# Design review of a minibinder against a Flavobacteriaceae peptidylprolyl isomerase

The target was a peptidylprolyl isomerase from Flavobacteriaceae.

Target sequence: MKKLFTIIVLFIGVTTYSQDPLLQNSNAKVEMEAKELTNQYTAKLSLTGEQQLLFEQKVAEFLISRNKIEAKYSGKEKLNKLYKLQKEETAEMNDILTRPQLEVYKRVKLKFQPLDEVKTE

Starting binder: SKLIELLKELEKLVKKFIKKYPDIKKDLELMLFLIEFAIEDIKEGDDFFPGDVVTSYFKYFIEKYKDKMDKDDVDEMLDAIEEIEKENQ

The predicted pose of the binder on its target:
């Protein structure tokens, strides 16, 4: 009686927690990459605490978009779409960064976020 | 335009270096794609990304790989980049 209830509860709990482990892992990887990139940019741009928070959120948004491109496209077409995506990201950073910070951001962007090797497959 | 002509000159250099330096071919091919994307942006009237970003990346590449290239080749590439930077001002 008690052993059957314990097994059922564990079975239900495991199903709930394992409902979408691939999605949870993808979100955690994006959050970690966004934090690492923000730390690199903070050193180069002297980001304030508020800028770091807004910057990290924006980077995470664009990393999700990058993942979609890499899943759907390959070769030169993928690289062209990633190039245009990075231009869009740079344009949106104008709302977060000062003009001097944005100029440094542009100069280091392809060093920190290269088109061809930022992610493991 | 003159900027497109200068980018095409750099493209010729990069294609030559791809053949000469097979050990760094992958990075040279990425530079080639960036030149092509920059030319496309200039034709479309977009100026937020190609000048500063592309030439800054090329200087980073040269600093990273200059010890694997002939000094004359490094100097030739730097001269081409400087002409692009002058025109982009």
């Amino acid at each position: 009686m008690k052993k059957l209830f314990t097994i059922i509860v564990l079975f239900i709990g495991v199903t709930t927690y394992s409902q979408d482990p691939l999605l949870q892992n993808s979100n955690a990887k994006v959050e970690m990459e966004a934090k690492e990139l923000t730390n690199q940019y903070t050193a180069k741009l002297s980001l304030t605490g508020e800028q770091q928070l807004l910057f990290e959120q924006k980077v995470a948004e664009f990393l999700i978009s990058r993942n979609k491109i890499e899943a759907k496209y390959s070769g030169k077409e993928k690289l062209n779409k990633l190039y245009k995506l990075q231009k869009e990201e740079t344009a949106e950073m104008n709302d977060i960064l000062t003009r001097p910070q944005l100029e440094v951001y542009k100069r280091v962007k392809l060093k920190f976020q290269p088109l061809d090797e930022v992610k493991t497959e | 335009s003159k900027l497109i002509e200068l980018l095409k000159e750099l493209e010729k250099l990069v294609k030559k270096f791809i053949k000469k330096y097979p050990d760094i071919k992958k990075d040279l091919e990425l530079m080639l794609f960036l030149i092509e994307f920059a030319i496309e942006d200039i034709k479309e009237g977009d100026d937020f990304f190609p000048g500063d970003v592309v030439t800054s990346y090329f200087k980073y590449f040269i600093e990273k790989y200059k010890d694997k290239m002939d000094k004359d080749d490094v100097d030739e590439m730097l001269d081409a980049i400087e002409e692009i930077e002058k025109e982009n001002q």

All structures and binding effects here were computed rather than measured, and they may be mistaken.

1. E40->W, S56->L and Y60->Q together were predicted to weaken binding. In the starting binder, S56 and Y60 on helix 3 lay against target R107 and K111, while E40 on helix 2 had no lasting contact. The mutant could not be placed reliably on the target, so it was unclear whether the added bulk or the lost tyrosine ring mattered.

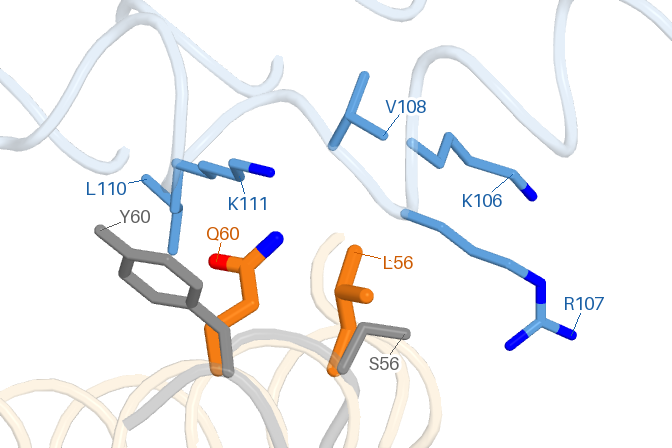
S56->L and Y60->Q are overlaid on the earlier pose near target R107 and K111, with old side chains gray, new ones orange and target residues blue. Here and below, any dashes link polar atoms that lie close in one sampled model; the text counts only contacts that most of the models share.

2. With E36->Q, F48->W and S56->K, the modelled interaction got weaker, and its geometry became uncertain. E36 on helix 2 had formed a salt bridge with target K76, and loop residue F48 had only grazed target K106. Removing that bridge and putting a lysine beside target R107 could both have been unfavorable on such a basic surface.

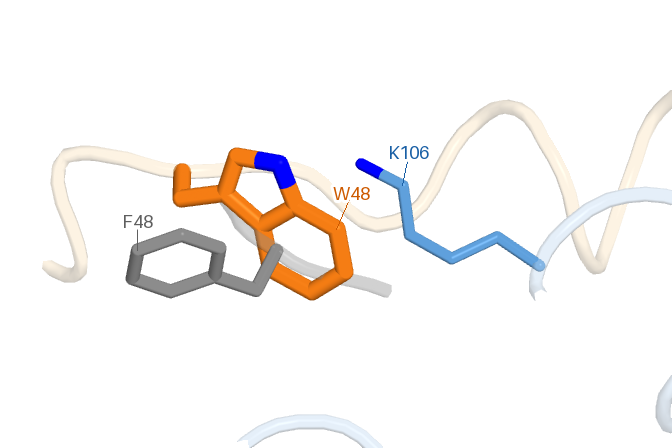
F48->W is overlaid on the earlier pose beside target K106.

3. L30->N, S56->F and K59->E were predicted to improve binding, and this mutant became the running best. On helix 2, N30 traded the leucine's contact with target L115 for one with L79 and a hydrogen bond to D116. On helix 3, F56 lay against target K106 as well as R107, and E59 formed a salt bridge with R107 where the lysine had made no regular contact. A ring against the long basic side chains and an acid near their tips plausibly suited this patch, though no mutation was isolated.

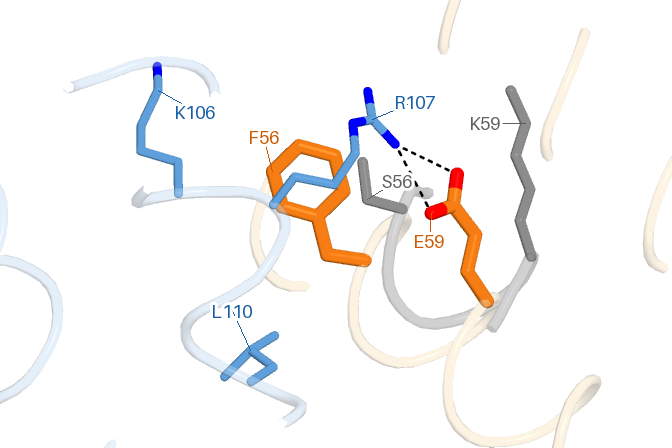
S56->F and K59->E are shown with target K106, R107 and L110.

4. The combination D41->K, F56->I and E59->P was predicted to impair binding. D41 on helix 2 had made a hydrogen bond to target Y83 and a salt bridge with K87, whereas the lysine merely rested against Y83. P59 lost the bridge to target R107 and may have strained helix 3. The binder shifted, moving I56 onto target L110 and K111 and separating E36 from target K76.

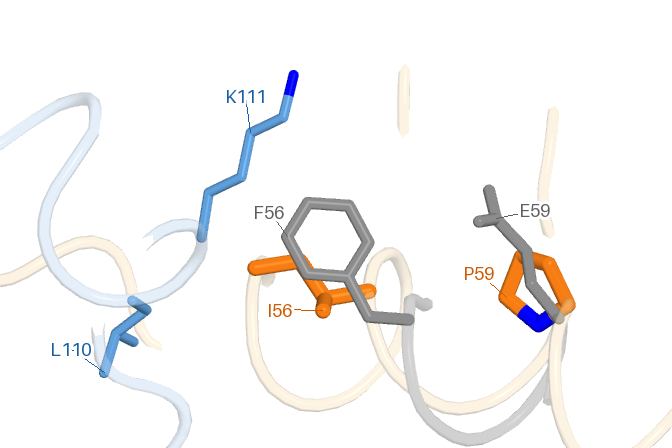
F56->I and E59->P are shown near target L110 and K111, with the old binder overlaid on the new pose.

5. F56->I alone left predicted binding about the same, and F56 stayed. The isoleucine kept the contact with target R107 and exchanged K106 for L110. An aromatic ring thus seemed dispensable here, which pointed to D41->K or E59->P as the likelier trouble in mutant 4.

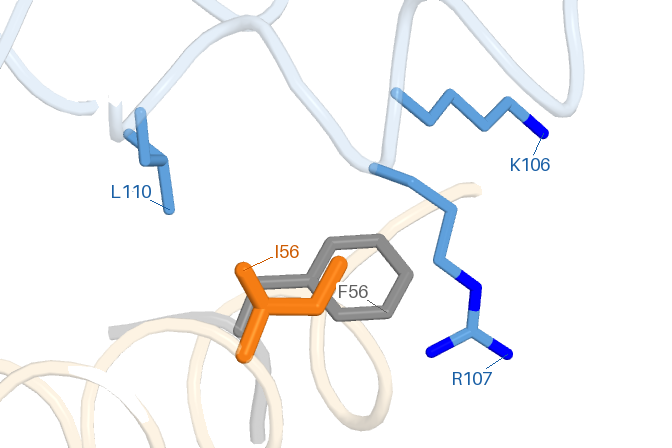
F56->I is shown with target K106, R107 and L110.

6. The modelled interaction got much weaker with L34->F, D41->E and P50->L, and no dependable placement emerged. L34 on helix 2 had sat among target L79, Y83 and L115, and P50 on helix 3 had brushed Y83. All three replacements were larger, so they may have crowded that tyrosine. Glutamate kept the charge of D41 but might have overshot its polar partners.

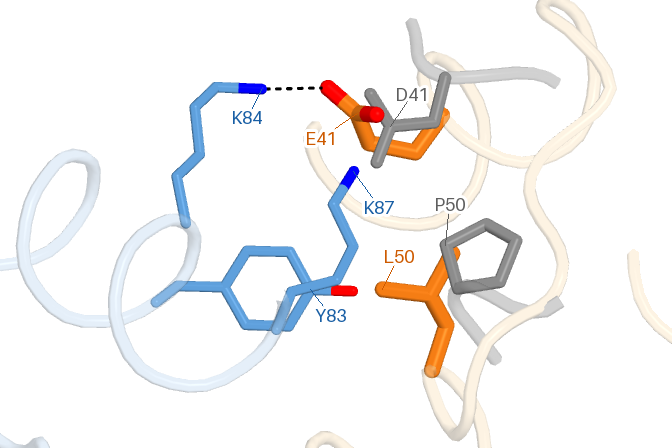
D41->E and P50->L are shown with target Y83, K84 and K87.

7. F48->E made no appreciable difference to predicted binding and was not kept. The loop phenylalanine had leaned on target K87, while the glutamate found no stable partner. Neighboring binder residue F49 gained contacts with target Y83 and K87, which may have compensated.

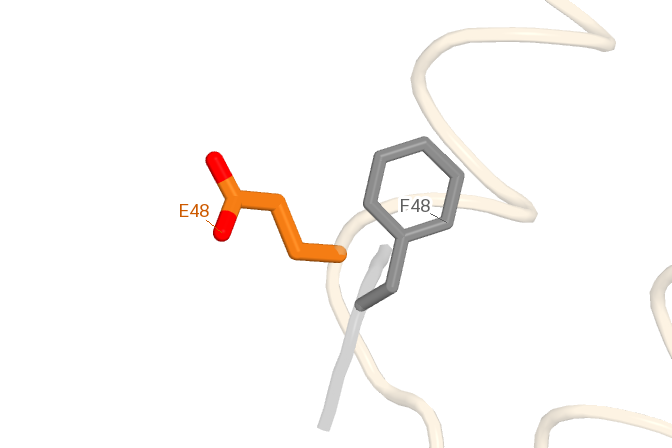
F48->E is shown with the old binder overlaid on the new pose and no target residue close enough to draw.

8. K26->N, P50->Y and D52->Q were predicted to weaken binding, and the mutant's position on the target was unresolved. K26 on helix 2 and P50 had been only marginally in touch with target D116 and Y83, respectively, but D52 on helix 3 had formed a salt bridge with target K106. Losing that charge pair or forcing a large ring in beside Y83 could have accounted for the result.

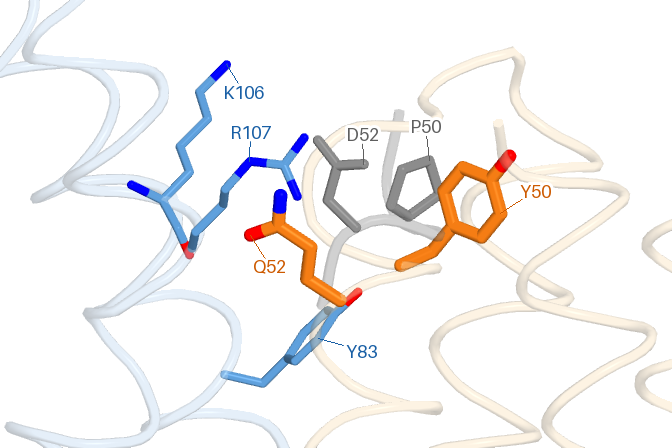
D52->Q and P50->Y are shown with target Y83, K106 and R107.

9. After F33->Y and D70->E, the modelled interaction was essentially unchanged, and neither was adopted from this mutant. On helix 2, F33 had contacted target K76 and L79, and the tyrosine retained only K76. Loop position 70 had no persistent target contact with either acid. The added hydroxyl appeared to be tolerated.

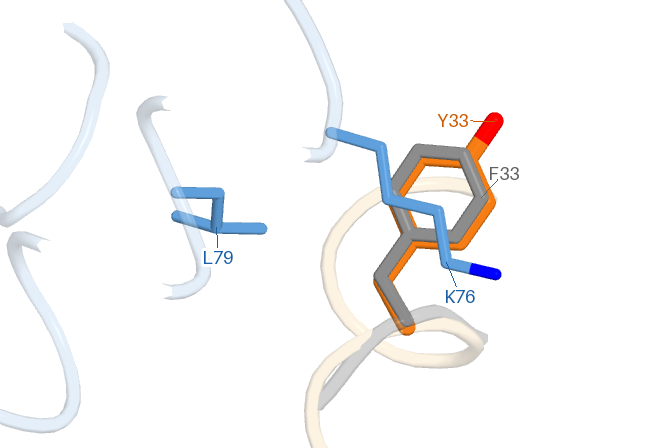
F33->Y is shown with target K76 and L79.

10. Y60->M was predicted to leave binding much as it was, so the tyrosine remained. Y60 had touched target V118, while the methionine held no consistent contact. Elsewhere on helix 3, F56 moved from target K106 and R107 to K111, and Y57 gained a hydrogen bond to the backbone of target L115. These rearrangements may have offset the loss.

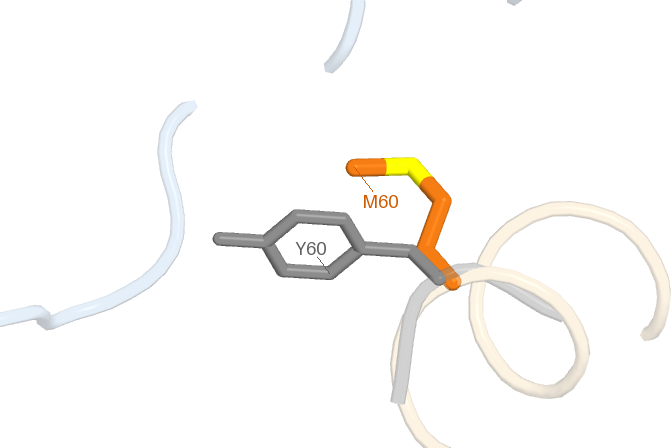
Y60->M is shown with the old binder overlaid on the new pose and no target residue within drawing range.

11. Combining L34->K, D52->Q and Y60->F was predicted to impair binding, and the complex could not be modelled with assurance. The lysine put a charge where leucine had met the largely nonpolar patch of target L79, Y83 and L115, and the glutamine again removed the charge that paired with target K106. Either seemed a likelier cause than losing the hydroxyl of Y60, near target V118, since methionine had been tolerated there.

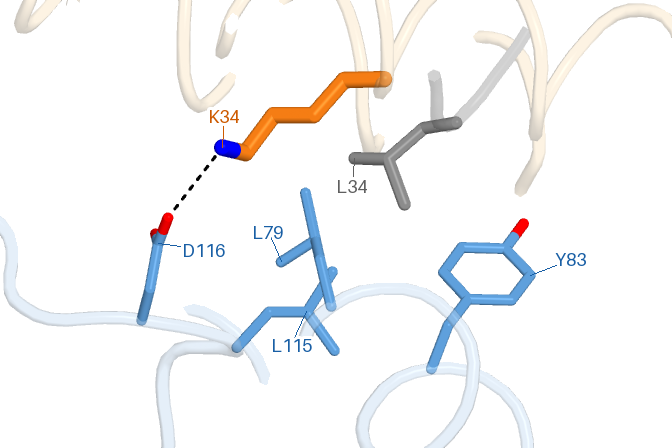
L34->K is shown with target L79, Y83, L115 and D116.

12. F37->H with Y57->M made the modelled interaction far weaker and left the binding mode undefined. F37 on helix 2 had spanned target K76, L79, N80 and Y83, whereas Y57 had only skimmed target L110 and V118. The smaller, more polar histidine probably covered that broad site poorly, although Y57->M may have contributed.

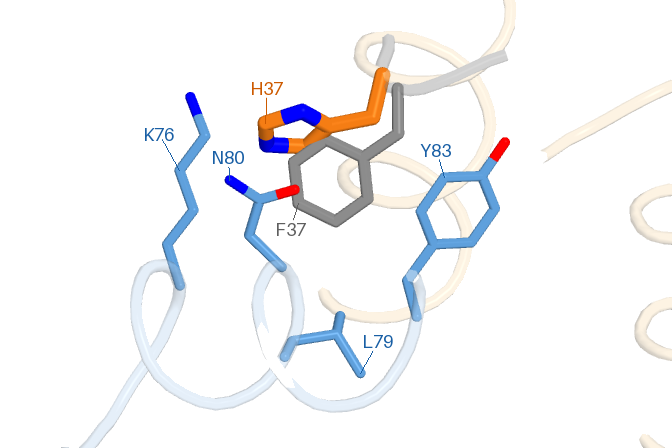
F37->H is overlaid on the earlier pose with target K76, L79, N80 and Y83.

13. On its own, F37->M was predicted to weaken binding. No trustworthy arrangement was found for this mutant either. Because methionine is also nonpolar, the result suggested that the site from target K76 to Y83 needed the broad, rigid face of phenylalanine as well as its hydrophobicity.

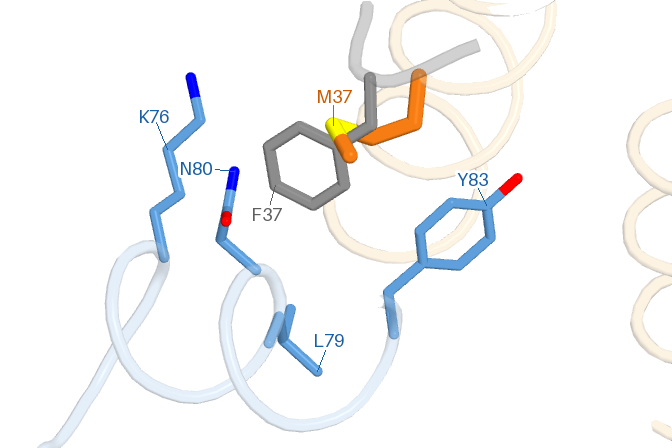
F37->M is shown with target K76, L79, N80 and Y83.

14. F33->Y and P50->A were predicted to strengthen binding, and both were carried forward. Y33 kept the phenylalanine's contacts with target K76 and L79, and A50, like the proline, hardly reached target Y83. The binder shifted, however, bringing D41 closer against target K87, F48 onto K106 and F49 onto Y83, while F56 left K106 and R107. Since F33->Y had been neutral in mutant 9, alanine may have let the loop and the start of helix 3 settle differently, but it was not tested alone.

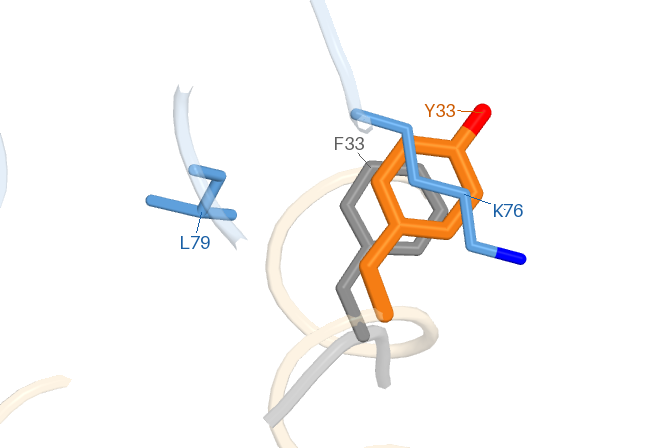
F33->Y is shown beside target K76 and L79.

15. The single mutation D41->M was predicted to impair binding severely, and the binder no longer took up a well-defined position. The aspartate had nestled against target Y83 and K87, hydrogen bonding to the first and pairing with the charge of the second. Methionine offered nonpolar surface but no equivalent of those polar interactions.

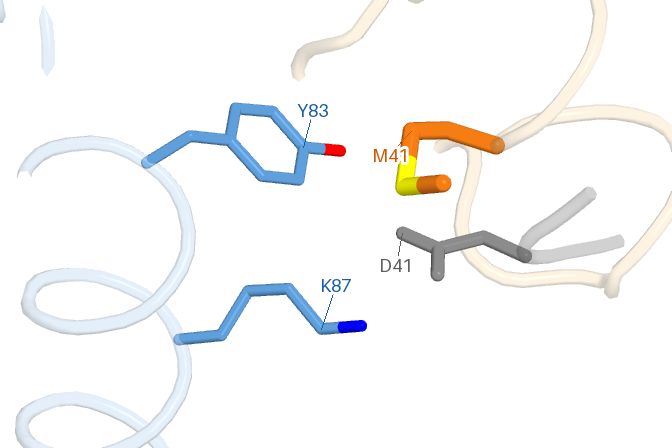
D41->M is shown with target Y83 and K87.

16. With D41->T, the modelled interaction also got far weaker, with no credible docking geometry. Threonine is small and can form hydrogen bonds, but it cannot make a salt bridge with target K87. Together with the other replacements at position 41, this suggested that both the charge and the reach of aspartate mattered.

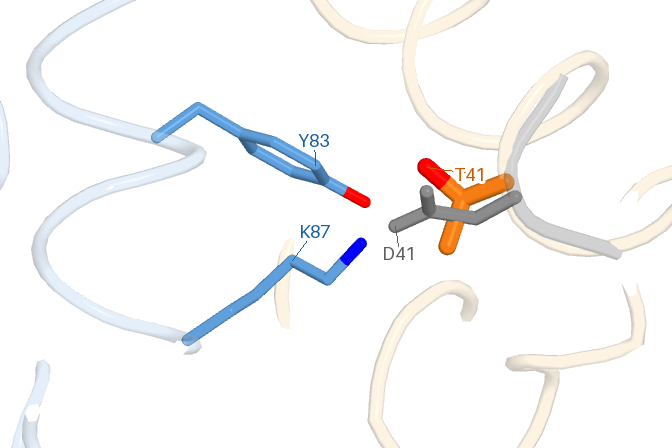
D41->T is overlaid on the earlier pose with target Y83 and K87.

17. V53->F was predicted to improve binding and joined the running best. The valine on helix 3 had touched target Y83 and L110, and the phenylalanine kept both while extending to L115. The binder shifted, so that L34 gained contact with target Y83 and L115 and F49 reached T90, though F49 and F56 left L110. The larger ring probably filled nonpolar space that valine had left open.

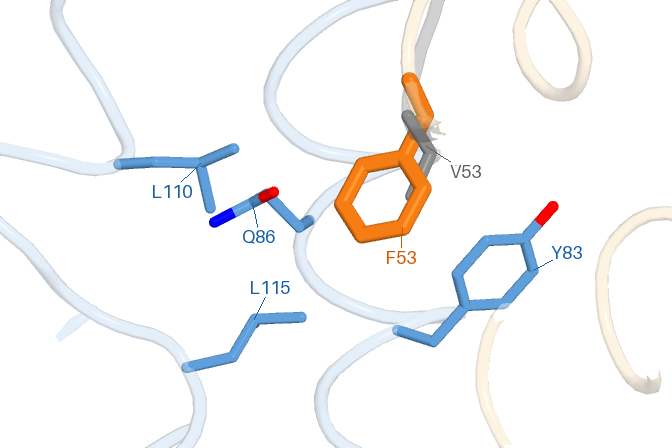
V53->F is shown with target Y83, Q86, L110 and L115, with the old binder overlaid on the new pose.

18. K26->Q, L34->I and K71->E made the modelled interaction stronger, and all were kept. Position 26 and position 71, on helix 4, had no sustained target contact before or after. I34 retained target L79 but gave up Y83 and L115, while D52 drew against target K106, F53 against Q86 and Y57 against L115. The mutated residues' own contacts did not explain the gain, although a more negative binder may have suited this basic face.

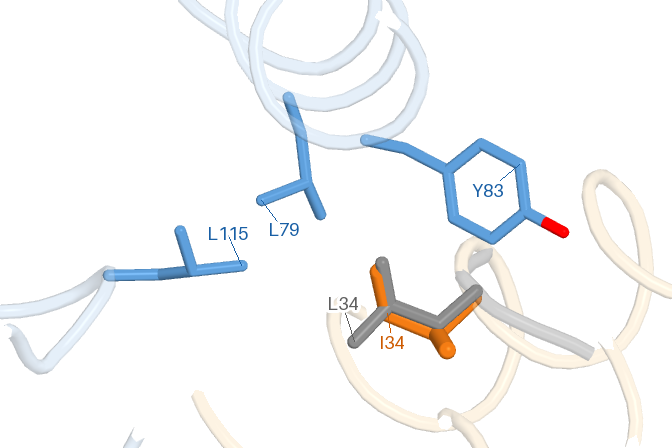
L34->I is shown with target L79, Y83 and L115.

Mutant 18 was the best design overall. It was predicted to bind far more strongly than the starting binder, and its interface was modelled with confidence.

Final binder: SKLIELLKELEKLVKKFIKKYPDIKQDLENMLYIIEFAIEDIKEGDDFFAGDFVTFYFEYFIEKYKDKMDEDDVDEMLDAIEEIEKENQ

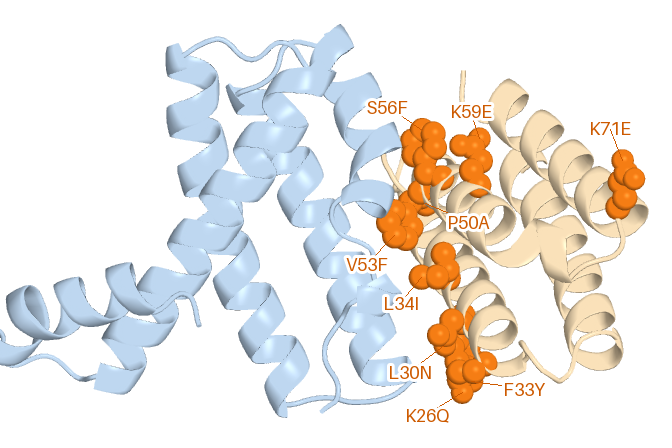
The final complex is shown with the target pale blue, the binder pale orange and side chains that differ from the start as orange spheres.

The predictions favored a nonpolar center around target L79, Y83, L110 and L115, bordered by binder acids. The clearest preferences, each supported by a single mutation, were for D41 against target Y83 and K87, F37 across the stretch from K76 to Y83, and F53 between Y83, L110 and L115. The best design also had an aliphatic residue at 34, a small one at 50 and aromatic rings at 33, 49 and 57. Binder E36, D46, D52 and E59 paired with target K76, K87, K106 and R107, respectively, though none was tested alone. Positions 48, 56 and 60 were more forgiving, accepting glutamate, isoleucine and methionine in turn.

The predictions argued most firmly against replacing D41 or F37. On the less direct evidence of combined mutations, they also disfavored bulky residues at 50, lysine or phenylalanine at 34, proline at 59, and the removal of acids facing the target's lysines and arginine.